The target is a CBS domain-containing protein from Nocardia.

Target sequence: MTTARDLMRPGAQWISKEQTVTNAARIMAARGLDALVVADENDRMCGIITYRDIVLRCLAANLPPDRTTVGMLCHSGTPRWVDSKADAAEVVETMNTNRVDHLPVVEDRQLIGTIGERDLLPYLDDQQLGAFARAHVSVN

Starting binder sequence: SEMKDKVKELAKQAIEILKDKIGDKIDEVLKLVEETIDLYENADEDYDKKLEKLFKKARKVSPEAVSIVKIILELMELEKAKS

Backbone model:
């Protein structure tokens, strides 16, 4: 059984919620990352910002990325996460239910990595790929 | 069209963020951008079937290509909602 621990990117790249979206994009591009873990003023995880958040919620919304903070794009409320032993199907369901494309992976109450939609793709069969493709796209 | 041009511009921003991972497959990804927009604009009763084929094609290119196809569809939906 393939688990979140097997599929995840180990470790985490952090960014302060006070940093600009421009800085987040620069870090992602420079380090080959598609998501960053967002820290609050107490260095605690308060969310994940992804390249999708930047494109869909900042650029497409005509917000200026050099004056928009990472914190302004983070979803409010308790961060959602998956257990390290969750299988790929559970991870996909959690992403779809919460309308996110990245999740923190937690083991023994510690952040051990992040898992994104692209980490799952090699492990999806054709039926699962079809379902994944339709999950975040409105067809109205 | 104005919608198509806006989506292509935003897709370039997504590609720039993912550029390191896309690597030498950039031409294939750009071709997929055009194919995805065409599929969306010419949606017919076979749309779901054609979409599945497109995602299978993108997966053969790379995981990043699948991500780009998906975000283009989301961008097309957002721009359509504005009109």
């Amino acid at each position: 059984m393939t688990t979140a621990r097997d599929l995840m990117r180990p470790g985490a790249q952090w960014i302060s919620k006070e940093q600009t979206v421009t800085n987040a994009a620069r870090i992602m591009a420079a380090r080959g990352l598609d998501a960053l873990v967002v820290a609050d003023e107490n260095d605690r995880m308060c969310g994940i910002i992804t390249y999708r958040d930047i494109v869909l919620r900042c650029l497409a919304a005509n917000l200026p990325p050099d004056r928009t903070t990472v914190g302004m794009l983070c979803h409010s409320g308790t961060p959602r996460w998956v257990d390290s032993k969750a299988d790929a199907a559970e991870v996909v369901e959690t992403m779809n239910t919460n309308r996110v494309d990245h999740l923190p992976v937690v083991e023994d109450r510690q952040l051990i990595g992040t898992i994104g939609e692209r980490d799952l793709l090699p492990y999806l069969d054709d039926q699962q790929l079809g379902a994944f493709a339709r999950a975040h796209v409105s067809v109205n | 069209s104005e919608m198509k041009d806006k989506v292509k511009e935003l897709a370039k921003q997504a590609i720039e963020i993912l550029k390191d991972k896309i690597g030498d497959k950039i031409d294939e990804v750009l071709k997929l951008v055009e194919e995805t927009i065409d599929l969306y604009e010419n949606a017919d009763e076979d749309y779901d079937k054609k979409l599945e084929k497109l995602f299978k094609k993108a997966r053969k290119v790379s995981p990043e290509a699948v991500s780009i196809v998906k975000i283009i569809l989301e961008l097309m939906e957002l721009e359509k909602a504005k009109s």

All structures and changes in binding described here are computed predictions, not measurements.

Does binding get worse or better with the binder substitution E52L? Better, the prediction says. Glu52, in the binder's third helix, forms a salt bridge with target Arg134, whereas leucine rests against target Asp126 and Leu129. Nonpolar contact seems to suit this spot, although other contacts shift too: binder Arg59 loses its salt bridge to Asp126, and binder Ser67 gains a hydrogen bond to target Tyr51. This mutant becomes the reference for comparison.

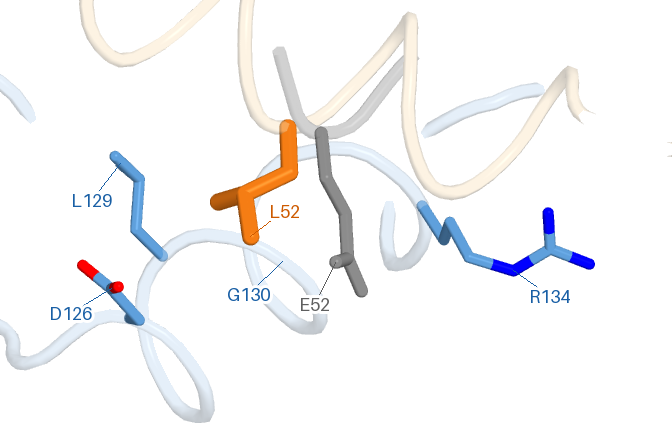
E52L is shown with the old side chain in gray, the new one in orange, and target Asp126, Leu129, Gly130 and Arg134 in blue. Throughout, dashed lines are the polar contacts of just the one model drawn; only those that persist from model to model count as bonds in the text.

How does F55S affect recognition of the target? Predicted recognition is essentially the same. In helix 3, the binder's Phe55 touches target Leu129, Phe132 and Ala133, while serine reaches only Leu129. The contacts do not explain why losing the ring costs so little. The reference keeps Phe55.

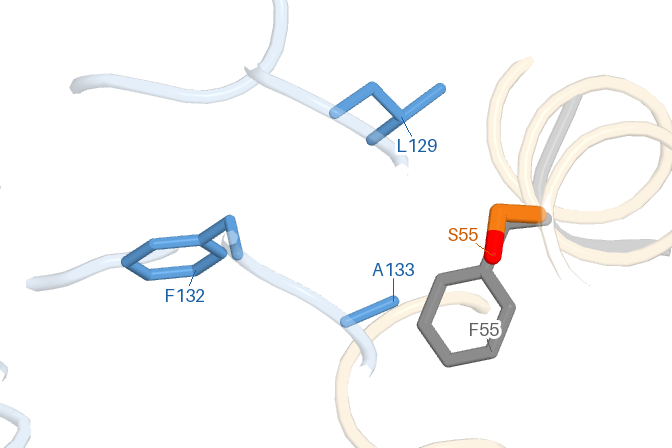
F55S is shown beside target Leu129, Phe132 and Ala133.

Is the K70H mutant expected to keep, gain or lose binding? It is expected to lose some, so Lys70 stays. This lysine, in binder helix 4, pairs with target Glu117 and lies against Phe132 and His136. Histidine keeps the aromatic neighbours but trades the salt bridge for hydrogen bonds to target Arg52 and Glu117. A short, mostly neutral ring may fit less well between those charges.

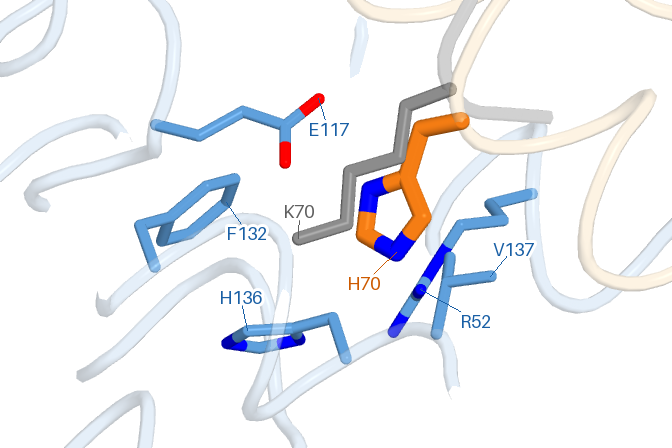
K70H is shown among target Arg52, Glu117, Phe132 and His136.

Is binding worse or better with S67M? It is predicted to be far better. Binder Ser67, in helix 4, hydrogen-bonds to target Tyr51. Methionine gives up that bond but lies along Tyr51 and reaches target Asp34 and Arg118, probably filling space that serine leaves empty. The gain comes even though binder Lys70 loses its salt bridge. The mutant is the new reference.

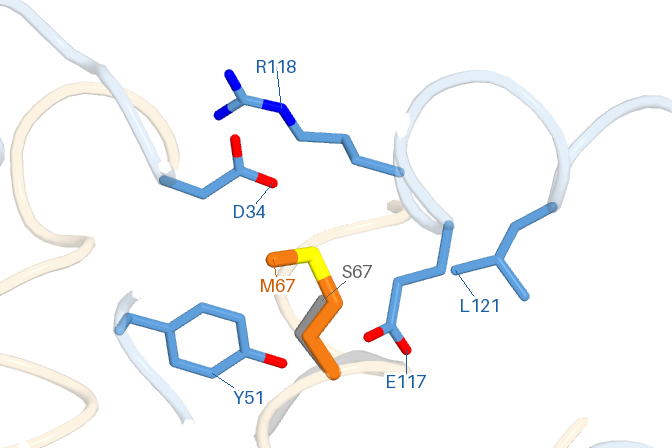
S67M is shown with target Asp34, Tyr51, Arg118 and Leu121.

What do Y47H and F55I together do to recognition? In the model it hardly changes, and neither is kept. Both sit in binder helix 3. Tyr47 only grazes target His136, and histidine finds no lasting partner. Isoleucine at 55 retains target Leu129 and Ala133 but loses Phe132, again suggesting that the binder can spare this ring.

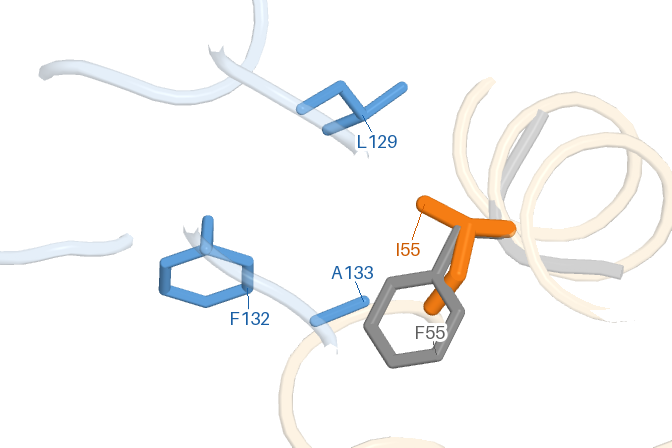
F55I is shown beside target Leu129, Phe132 and Ala133.

Should a mutant with L18Q and E64D keep, gain or lose binding? A gain is predicted. In binder helix 1, Gln18 keeps leucine's contacts with target Asp34 and Tyr51 and adds a hydrogen bond to the backbone of target Leu33. In helix 4, Asp64 preserves glutamate's salt bridge to target Arg118 with a shorter side chain. Either change could be responsible, and both pass into the reference.

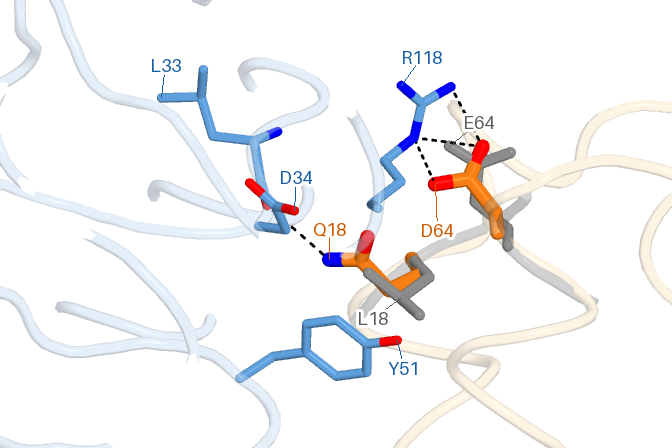
L18Q and E64D are shown with target Leu33, Asp34, Tyr51 and Arg118.

Does E77L make binding worse or better? Most likely neither, by the prediction. Binder Glu77, in helix 4, just brushes target His136, while leucine meets target Val137. This nonpolar contact may be too peripheral to matter, and the reference is unchanged.

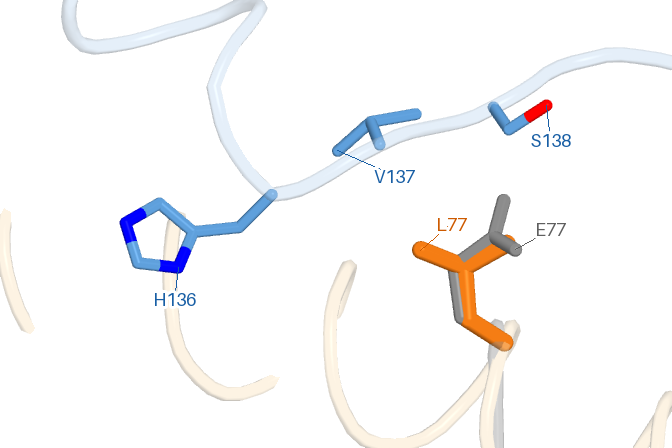
E77L is shown near target His136, Val137 and Ser138.

How well does the binder recognise its target with K70Y? About as well as before, in the model. Binder Lys70 now touches target Phe132 and hydrogen-bonds to its backbone. Tyrosine drops the bond but spreads over target Phe132, Ala135 and His136, and the broader contact may compensate. A positive charge seems optional here, though the reference keeps lysine.

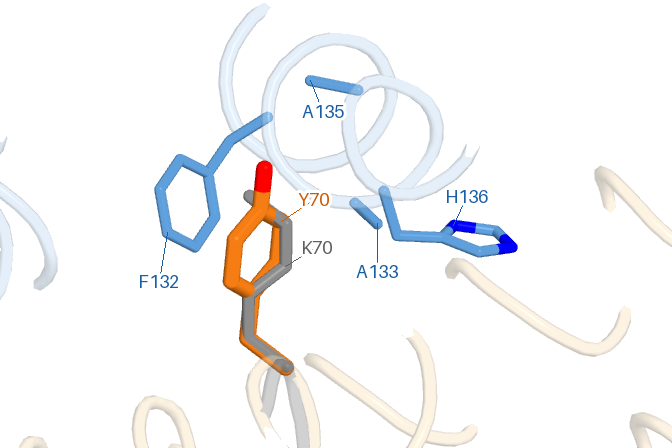
K70Y is shown with target Phe132, Ala133, Ala135 and His136.

With M67S and I68L, is binding kept, gained or lost? A large loss is predicted, and both are discarded. In the reference, binder Met67 nestles against target Arg118, Leu121 and Phe132, whereas serine scarcely reaches Arg118. Next door in helix 4, leucine loses most of Ile68's contact with target Tyr51. The earlier gain from S67M alone points to the missing methionine, but I68L may add to the damage.

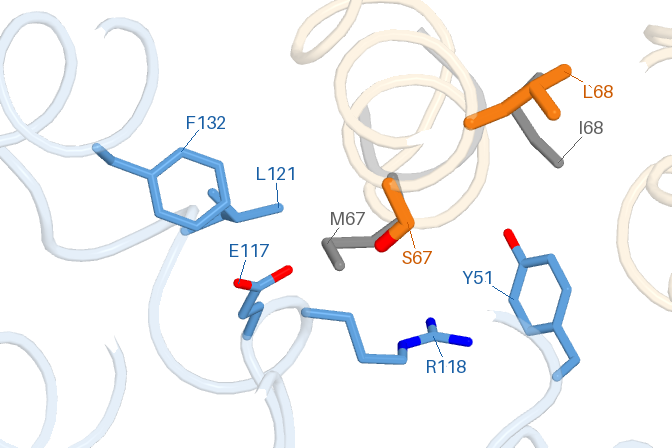
M67S and I68L are shown with target Tyr51, Arg118, Leu121 and Phe132.

Does the D20N mutant bind worse or better? Neither, as computed. Asp20, in binder helix 1, skims target Ala29, Ala30 and Gly32. Asparagine makes a hydrogen bond to the Ala29 backbone, which may do little more than replace a bond to water. The reference retains Asp20.

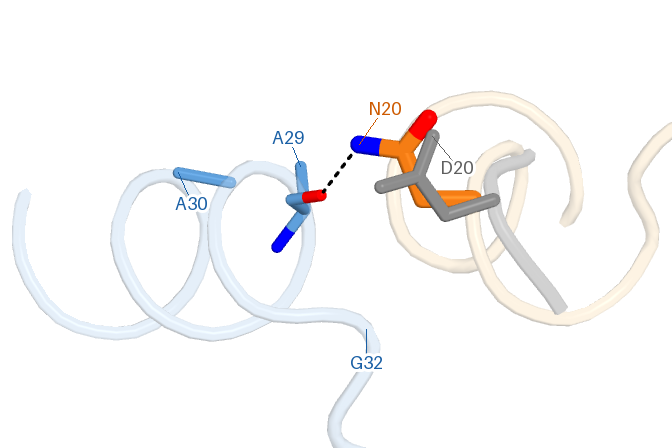
D20N is shown beside target Ala29, Ala30 and Gly32.

What is the effect of R59K on recognition? Essentially none is predicted. From helix 3, binder Arg59 hydrogen-bonds to the backbone of target Leu121 and Leu124. Lysine keeps the bond to Leu121, so either long, positive donor appears to serve. Arg59 remains in the reference.

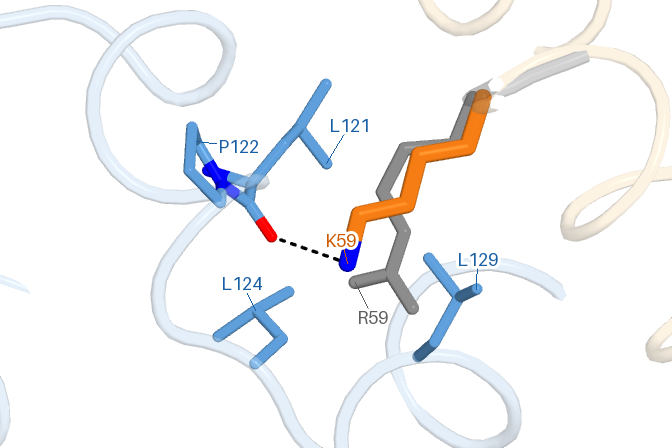
R59K is shown with target Leu121, Pro122, Leu124 and Leu129.

Would the V66E mutant keep, gain or lose binding? The model expects a loss, so Val66 stays. Both side chains reach from binder helix 4 to target Leu121, but glutamate brings a charge against that nonpolar surface, where shedding water is probably costly. Contacts in binder helix 1 also shift, with Gln13 leaving target Leu59 and Ile17 leaving target Met28.

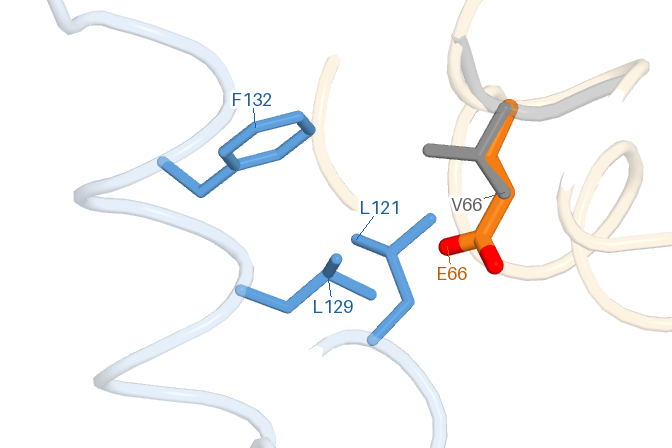
V66E is shown among target Leu121, Leu129 and Phe132.

Is binding worse or better after L10Y? It is predicted to stay about level. Leucine and tyrosine at this position in binder helix 1 both lean on target Leu59 and Ala60. The larger ring finds no new partner, and the reference keeps leucine.

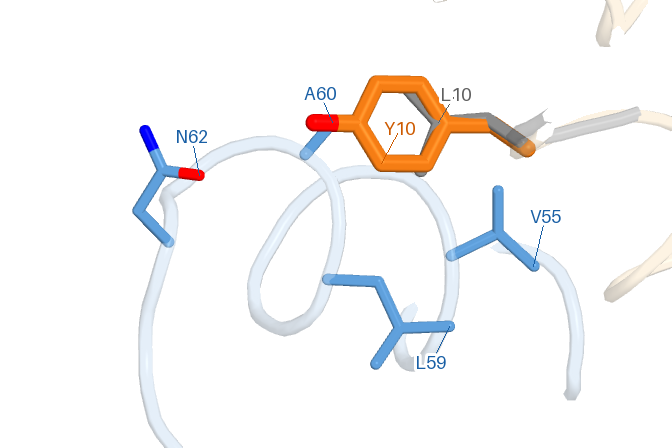
L10Y is shown near target Val55, Leu59, Ala60 and Asn62.

How does recognition respond to Q13A with Q18L? It looks much the same in the prediction, and neither is adopted. In binder helix 1, alanine gives up most of Gln13's contact with target Leu59. Leu18 stays against target Asp34 and Tyr51 but cannot make glutamine's bond to the Leu33 backbone. This hints that the bond is dispensable and that Asp64 contributed to the earlier gain, though the paired substitutions leave it unsettled.

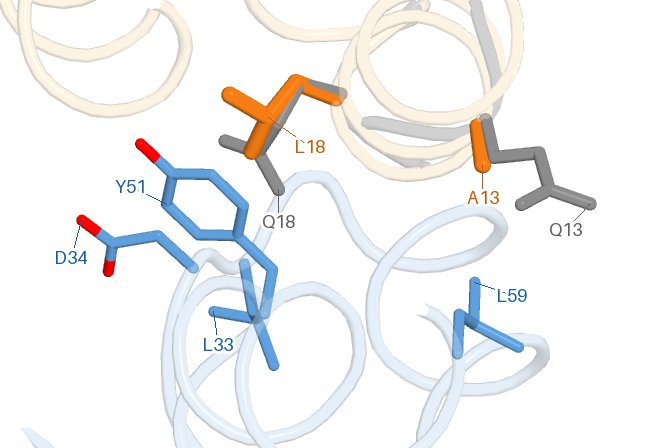
Q18L and Q13A are shown with target Leu33, Asp34, Tyr51 and Leu59.

Is a mutant carrying R59K and K70E likely to keep, gain or lose binding? It is predicted to lose a great deal, and the reference stands. Binder Lys59 preserves arginine's backbone bonds to target Leu121 and Leu124. Binder Glu70 loses lysine's hold on target Phe132, touches His136 and sits near the like charge of target Glu117. Since R59K alone makes little difference, K70E is the likely cause, plausibly through repulsion.

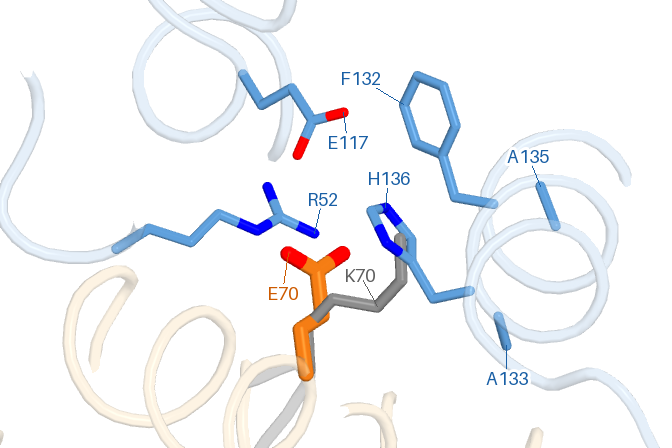
K70E is shown with target Arg52, Glu117, Phe132 and His136.

Does binding become worse or better with L52F? Probably neither, according to the model. In binder helix 3, phenylalanine keeps leucine's contacts with target Asp126 and Leu129 and adds Gly130, while binder Lys56 no longer rests against Asp126. Leucine seems large enough for this patch and is retained.

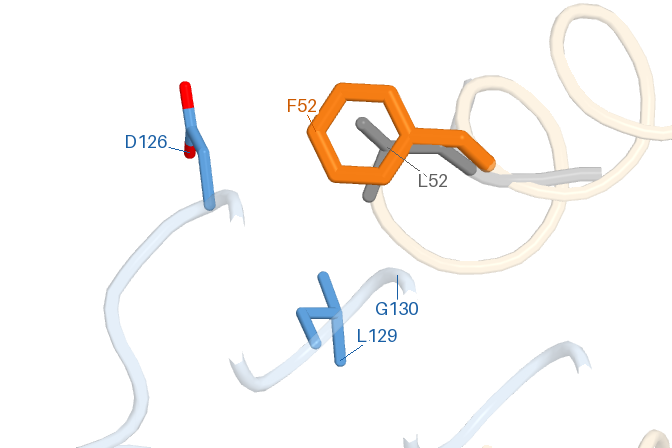
L52F is shown beside target Asp126, Leu129 and Gly130.

The best design overall carries E52L, S67M, L18Q and E64D. It is predicted to bind far better than the starting binder, and its interface is modelled with confidence.

Final binder sequence: SEMKDKVKELAKQAIEIQKDKIGDKIDEVLKLVEETIDLYENADEDYDKKLLKLFKKARKVSPDAVMIVKIILELMELEKAKS

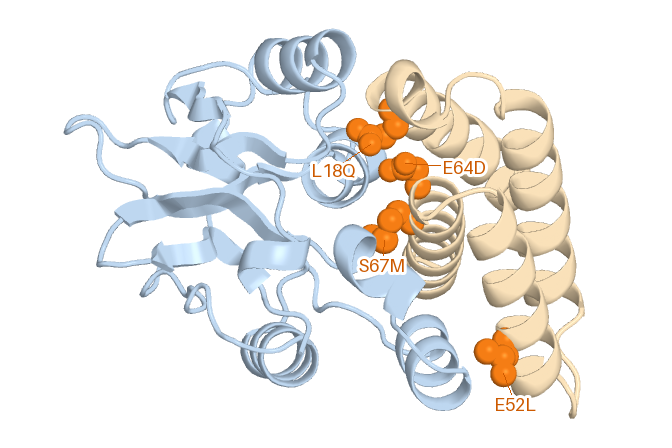
The whole final complex is shown with the target in pale blue, the binder in pale orange, and the side chains that differ from the start as orange spheres.

Against this target, the predictions most clearly favor a long nonpolar side chain at binder position 67, where methionine meets target Arg118, Leu121 and Phe132. They also favor valine at binder position 66 and leucine or phenylalanine at 52. Around these, the binder's Asp64 pairs with target Arg118 and its Gln18 bonds to the target backbone, a combination favored only as a pair so far. Arginine or lysine serves at binder position 59, and lysine or tyrosine at 70. Binder Ile17, Ile71, Glu74 and Leu75 cover the target helix from Tyr51 to Leu56, though no mutant tests them.

The predictions argue against glutamate at binder positions 52, 66 and 70, against histidine at 70, and against shrinking Met67 to serine. Extra bulk at 10, a smaller side chain at 55 and added contacts at 20 or 77 leave expected binding about the same.